Interviewer: The target is the phage head-tail adaptor from Clostridium perfringens.

Target sequence: MKVDIGMLRDKCEVVREQITINELGFNEKEYITVCSPYCYREPIDSTAYFSANKSGTTLKYKYYIRRRELDESLFIRYKDKLYNIVHVTKDIRKPLMEILAEVRE

Starting minibinder: SKIQELFDLAVELAKKLGLSSDEVNDIFEDAMFETGLNIKKALRRARREFYKKFPKVDKRKARKVFRKMKKVQ

Predicted starting complex, target first:
Amino acid sequence: MKVDIGMLRDKCEVVREQITINELGFNEKEYITVCSPYCYREPIDSTAYFSANKSGTTLKYKYYIRRRELDESLFIRYKDKLYNIVHVTKDIRKPLMEILAEVRE
Amino acid sequence: SKIQELFDLAVELAKKLGLSSDEVNDIFEDAMFETGLNIKKALRRARREFYKKFPKVDKRKARKVFRKMKKVQ
Repeated sequence: MKVDIGMLRDKCEVVREQITINELGFNEKEYITVCSPYCYREPIDSTAYFSANKSGTTLKYKYYIRRRELDESLFIRYKDKLYNIVHVTKDIRKPLMEILAEVRE
Repeated sequence: SKIQELFDLAVELAKKLGLSSDEVNDIFEDAMFETGLNIKKALRRARREFYKKFPKVDKRKARKVFRKMKKVQ
């Protein structure tokens, strides 16, 4: 199915990880929002979904957003869950980009 | 397309004013989707929200880019 701009009806956050030192001297991880794009997400095919659910840690989704300068060092936050960005696919000639993300536990 | 031209101009707006492209992109994207991809309504809304978030920008430079955006609608 071809995803177009009108299908971007959901919303997510793209966040970066920041490490700070708290008042007790311990490292704390903080996730700072870089942008909040509109998106369309789809799960990986049924075979991959079945395998991922058995492990509980390998659920994968493809996110479509408008093309932006993002890379795999960032994370997606969606409905209070963090996702590692596994791969970003973009083409300067295309208006949308694809982000393969997997849930982080 | 006219939608893509508007977003390209939003990036130009951010660059010319030394602002974050991510923040300006979010303003215009929010406006575009909240108005149902209506370019005229989105531009009016985006301009309002832009000046609200960045009240101290060089308004002469900003108006130049907004004039270009008006030609797209």

Designer: All the structures and binding outcomes here are computed predictions, not measurements.

Interviewer: Would ordering F33M give me a better binder than I have now?

Designer: No, a far worse one is predicted. F33, on the binder's second helix, rests against the target's I5, L8 and Y38. With methionine, the binder has no reliable placement, which suggests that a flexible chain cannot replace the flat ring on this hydrophobic patch.

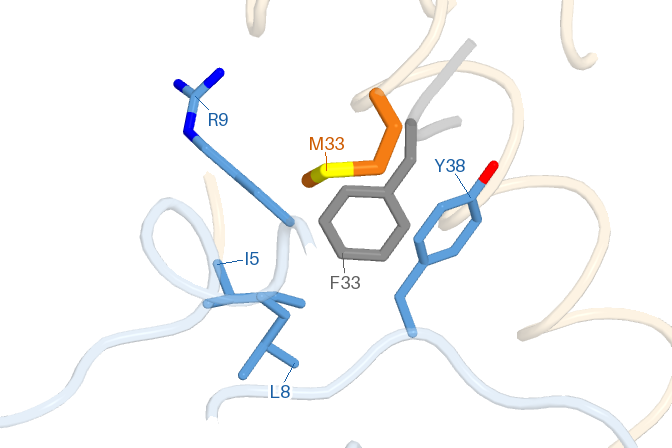
F33M near target I5, L8, R9 and Y38, with the old side chain gray, the new one orange and target residues blue. Throughout, dashed lines are the polar contacts of just the one model drawn; the text counts only contacts that most of the models share.

Interviewer: Is binding enhanced by F7I?

Designer: No, predicted binding is greatly diminished. F7, on the binder's first helix, lies against target R66, and isoleucine leaves the docking uncertain. An aromatic face may suit arginine's flat end better than a branched chain does.

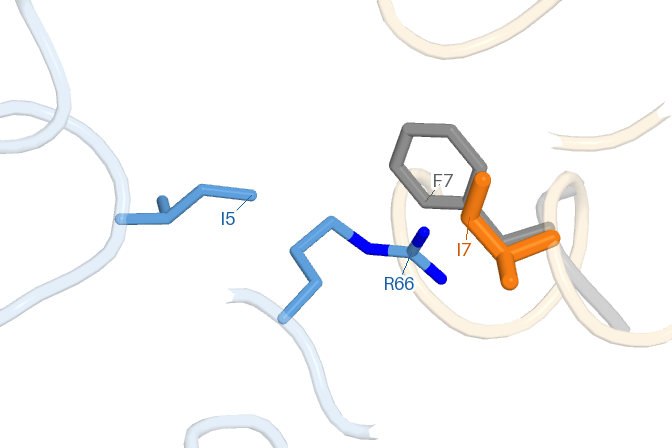
F7I overlaid on the earlier pose, beside target I5 and R66.

Interviewer: Is D26P favourable or unfavourable for binding?

Designer: Strongly unfavourable, as modelled. Binder D26, in the second helix, touches target C35 and S36, hydrogen-bonds to the S36 backbone and forms a salt bridge with R68. Proline offers neither polar interaction and may distort the helix, and no convincing complex emerges.

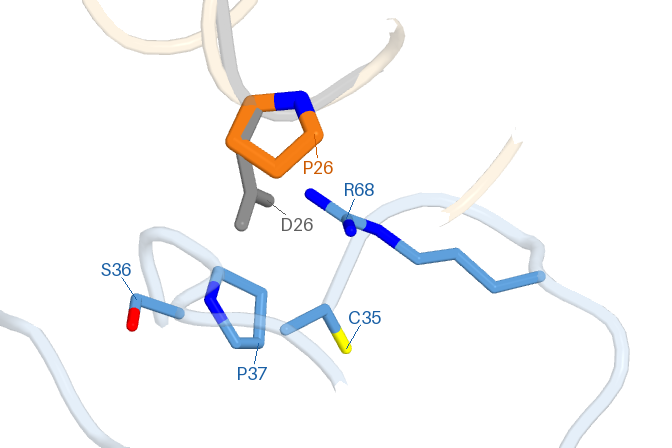
D26P overlaid on the earlier pose, beside target C35, S36 and R68.

Interviewer: Where does F33L stand relative to the running best?

Designer: Far behind in predicted binding, so the starting design stays. Leucine keeps the position hydrophobic, yet the binder finds no dependable fit. Greasiness alone seems insufficient for target I5, L8 and Y38.

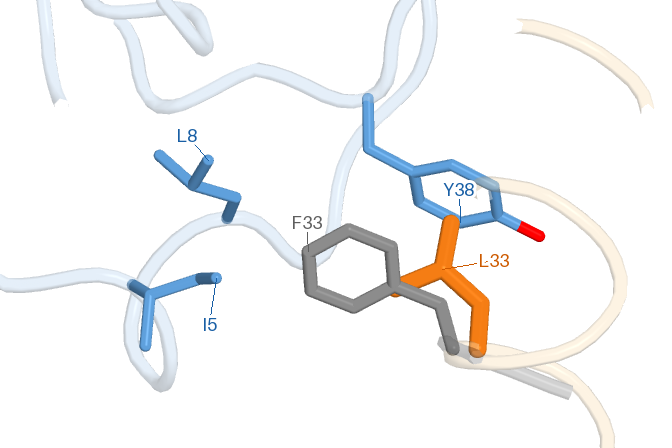
F33L overlaid on the earlier pose, beside target I5, L8 and Y38.

Interviewer: Is Q4D expected to increase affinity?

Designer: Yes, an increase is expected, and this candidate becomes the running best. Glutamine at this first-helix position only grazes target R66, R67 and P95. Aspartate forms a salt bridge with R66 and settles against P95, so the gain plausibly comes from placing negative charge beside an arginine-rich loop.

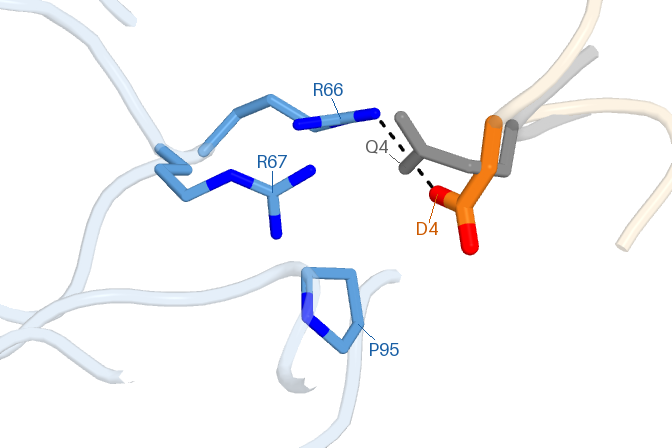
Q4D with target R66, R67 and P95.

Interviewer: Is D26E affinity-enhancing, affinity-reducing or affinity-neutral?

Designer: Sharply affinity-reducing, by prediction. The charge is preserved, but the binder's placement becomes unreliable. Glutamate's extra carbon probably moves the carboxylate away from where it can meet both the target's S36 backbone and R68.

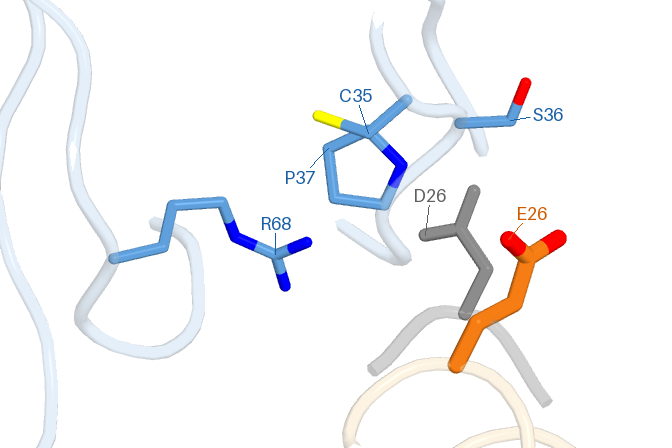
D26E with target C35, S36 and R68.

Interviewer: Would D26G give me a better binder?

Designer: No, it is predicted to be much worse, with no clear docking arrangement. Glycine removes the side chain that engages target S36 and R68, and its flexibility may also loosen the helix.

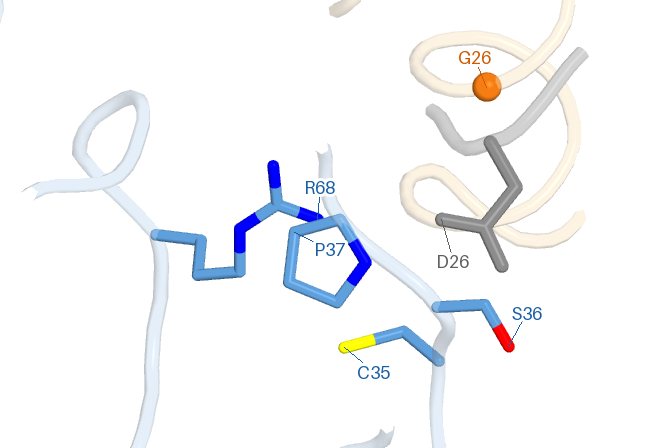
D26G with target C35, S36 and R68.

Interviewer: Does F33V enhance binding?

Designer: No, computed binding falls steeply, and the binder's position is uncertain. Valine is short and branches close to the backbone, so it probably cannot cover target I5, L8 and Y38 as the ring does.

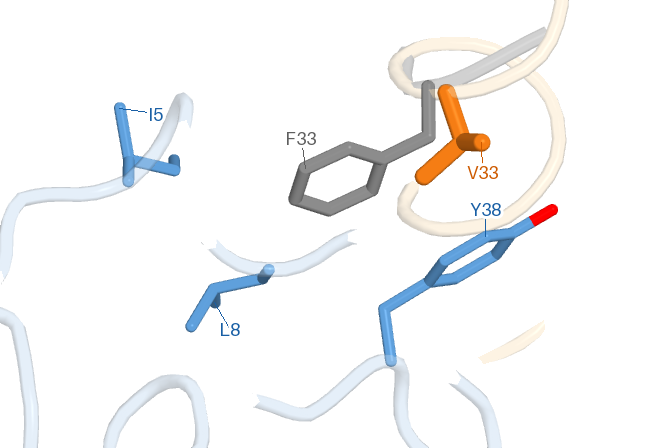
F33V overlaid on the earlier pose, beside target I5, L8 and Y38.

Interviewer: Is D22N favourable or unfavourable?

Designer: Favourable in the prediction, so it joins Q4D in the running best. At this second-helix position, both aspartate and asparagine lie against target V34 and C35, so those contacts don't explain the gain. Removing a negative charge near target E69 might help.

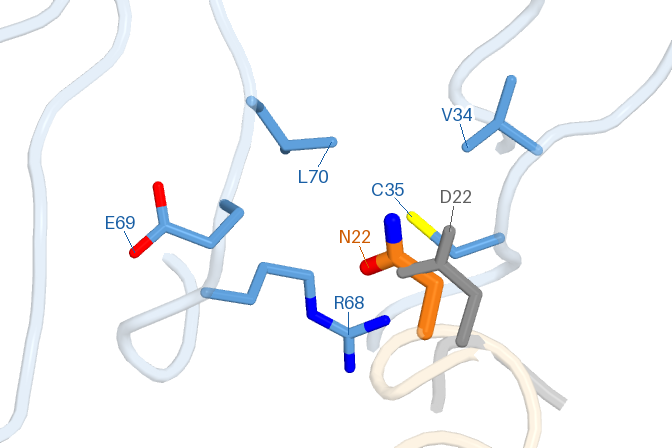
D22N with target V34, C35, R68 and E69.

Interviewer: Where does N22S stand against that running best?

Designer: Far behind in modelled binding, so asparagine stays. Serine only skims target V34 and C35, where asparagine sits snugly. It is presumably too short to fill the space.

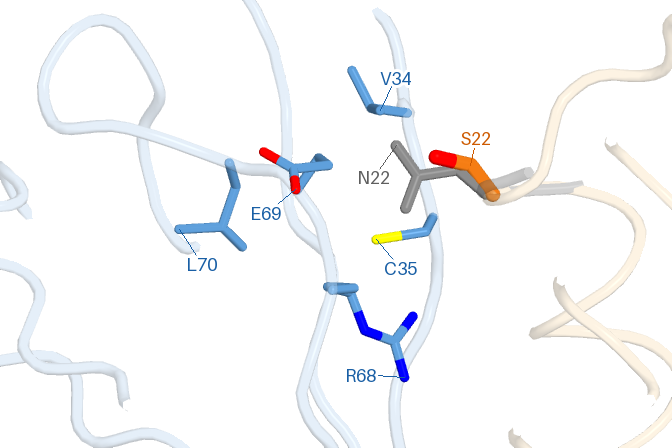
N22S with target V34, C35, R68 and E69.

Interviewer: Should I expect D26H to increase affinity?

Designer: No, a large decrease is expected. Histidine merely brushes target K11 and S36, losing the S36 hydrogen bond and the R68 salt bridge. Elsewhere, binder D4, F7 and D8 gain contacts with target P95, I5 and R66 respectively, but these apparently cannot make up for the missing aspartate.

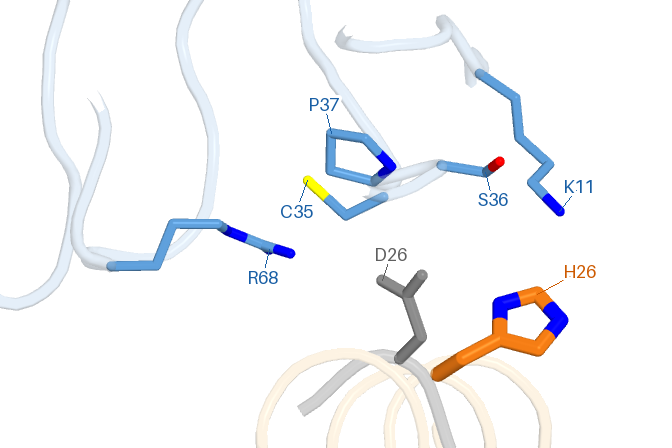
D26H with target K11, C35, S36 and R68.

Interviewer: How would you categorise N25T?

Designer: As affinity-neutral in the prediction, and it is not carried forward. Asparagine and threonine both only just reach target R68 from the second helix, so there seems little to lose or gain.

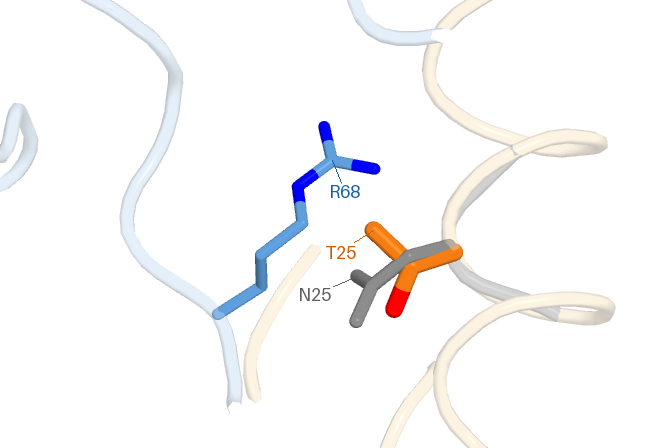
N25T with target R68.

Interviewer: Would ordering F7W get me a better binder?

Designer: No, a roughly equivalent one is predicted, so F7 stays. Tryptophan keeps the contact with target R66 and adds one with I5, while binder D8 gains a salt bridge to R66. The additions bring no clear benefit, but the contrast with isoleucine supports a preference for an aromatic ring.

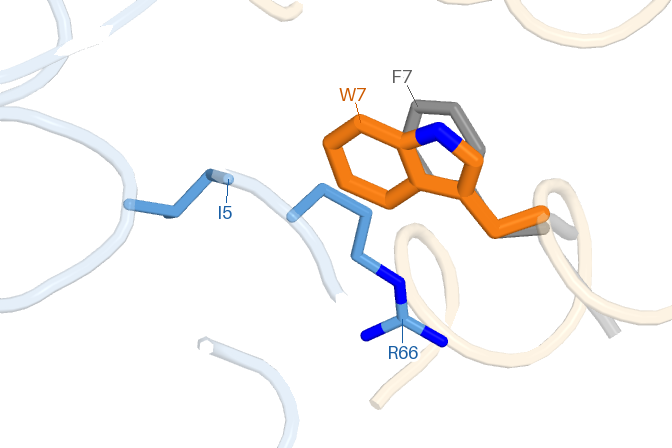
F7W with target I5 and R66.

Interviewer: Is binding enhanced by E29Y?

Designer: No, it is predicted to be severely diminished. E29, on the binder's second helix, hydrogen-bonds to the backbone of target Y38, lies against that residue and pairs with R68. Tyrosine yields no trustworthy complex, perhaps because it removes the negative charge and adds bulk.

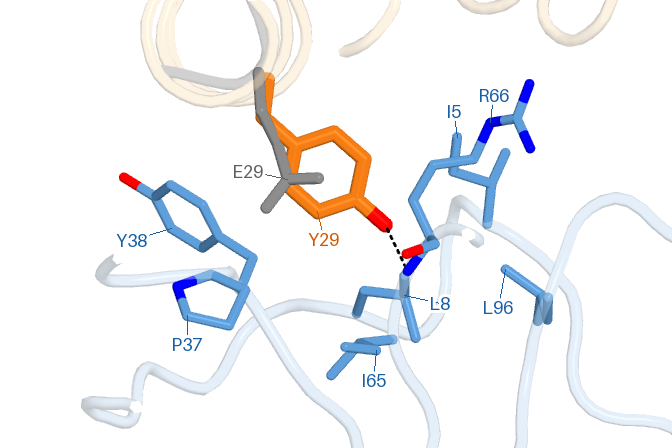
E29Y with target residues including P37, Y38 and R66.

Interviewer: Is N25Q favourable or unfavourable?

Designer: Favourable as computed, and the running best takes on this mutation. Glutamine, one carbon longer, leans on target R68 and hydrogen-bonds to the R67 backbone. That reach may be what asparagine and threonine lack.

The interface also shifts. Binder D4 gains a backbone hydrogen bond to target R66 and contact with P95, and binder F7 meets target I5. Meanwhile, binder N22, E29 and F33 lose packing against target V34, Y38 and I5 respectively.

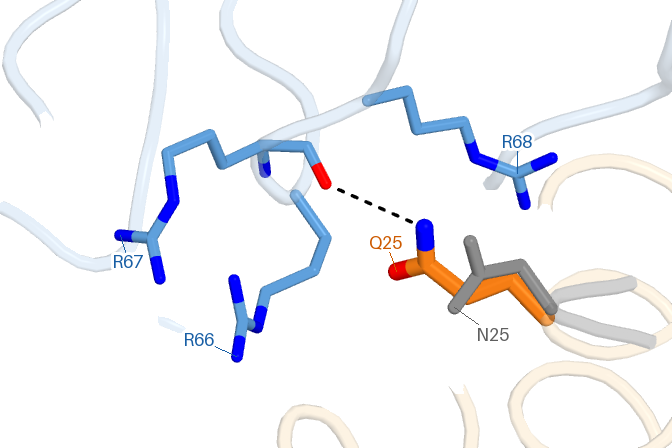
N25Q with target R66, R67 and R68.

Interviewer: Where does K15Q stand relative to the running best?

Designer: About level in predicted binding, so it is not kept. The first-helix lysine hardly reaches target E69, and glutamine makes no lasting contact. The position looks peripheral.

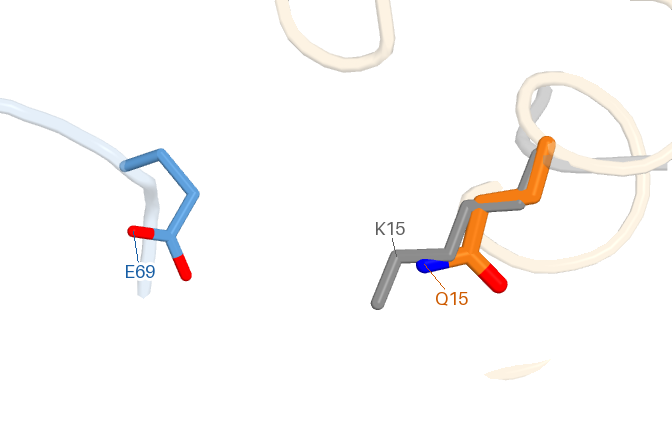
K15Q with target E69.

Interviewer: Is F33Y expected to increase affinity?

Designer: No real change is expected, and F33 stays. Tyrosine still rests on target L8 and Y38 and adds a hydrogen bond to the I5 backbone, while binder N22 loses one to the backbone of target E69. Those changes may cancel, and keeping the ring probably explains why tyrosine is tolerated where methionine, leucine and valine are not.

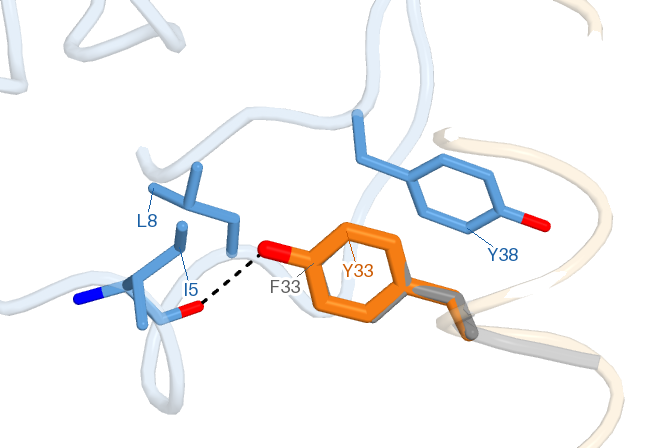
F33Y with target I5, L8 and Y38.

Interviewer: Which category does E29K fall into?

Designer: Strongly affinity-reducing, by prediction, with no credible docking. Lysine cannot accept the hydrogen bond from the target's Y38 backbone, and its positive charge would likely repel target R68.

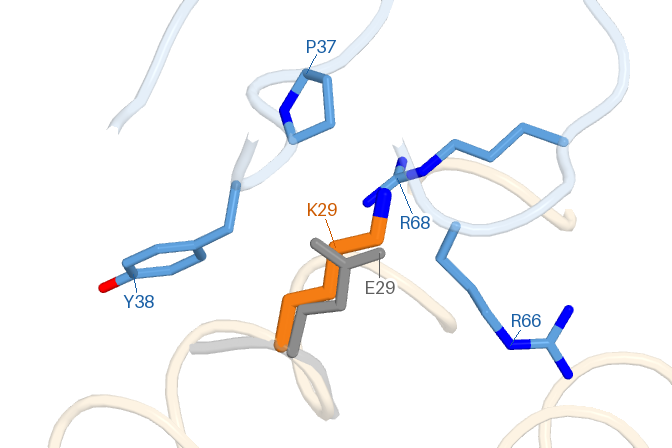
E29K overlaid on the earlier pose, beside target Y38, R66 and R68.

Interviewer: Would I3A give me a better binder?

Designer: No, the modelled binder is about equivalent, so I3 stays. This first-helix isoleucine sits against target I5, which alanine scarcely reaches. That contact seems to contribute little.

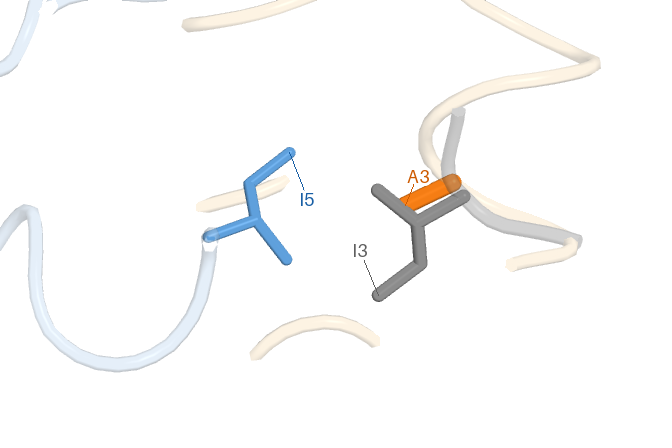
I3A with target I5.

Interviewer: Which candidate is best overall?

Designer: The one carrying Q4D, D22N and N25Q. It is predicted to bind far better than the starting design, and its interface is modelled with confidence.

Final sequence: SKIDELFDLAVELAKKLGLSSNEVQDIFEDAMFETGLNIKKALRRARREFYKKFPKVDKRKARKVFRKMKKVQ

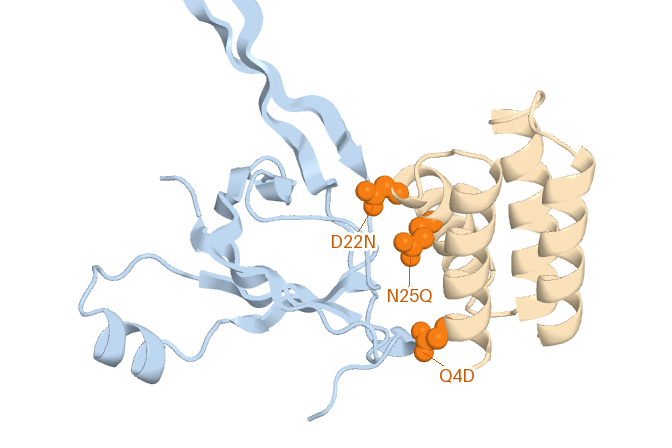
The final complex, with the target pale blue, the binder pale orange and the side chains changed by Q4D, D22N and N25Q as orange spheres.

Interviewer: What does this target want from a binder?

Designer: The predictions favour acidic side chains facing its basic loops. Binder D26 and E29 each pair with target R68 while hydrogen-bonding to the target backbone, at S36 and Y38 respectively. Binder D4 pairs with target R66. Further salt bridges join binder D8 to target R66 and R67, and binder D30 to target K11, though no mutation tests their value.

They also favour aromatic rings: phenylalanine or tryptophan at binder position 7, against target I5 and R66, and phenylalanine or tyrosine at position 33, against target L8 and Y38. Neutral amides of suitable length complete the interface, with binder N22 touching target C35 and hydrogen-bonding to R68 and E69, and binder Q25 reaching the backbone of target R67.

Binder positions 3 and 15 look tolerant. The predictions argue against non-aromatic replacements at 7 or 33, shrinking 22 to serine, giving up the acid at 29, or replacing D26, even with glutamate.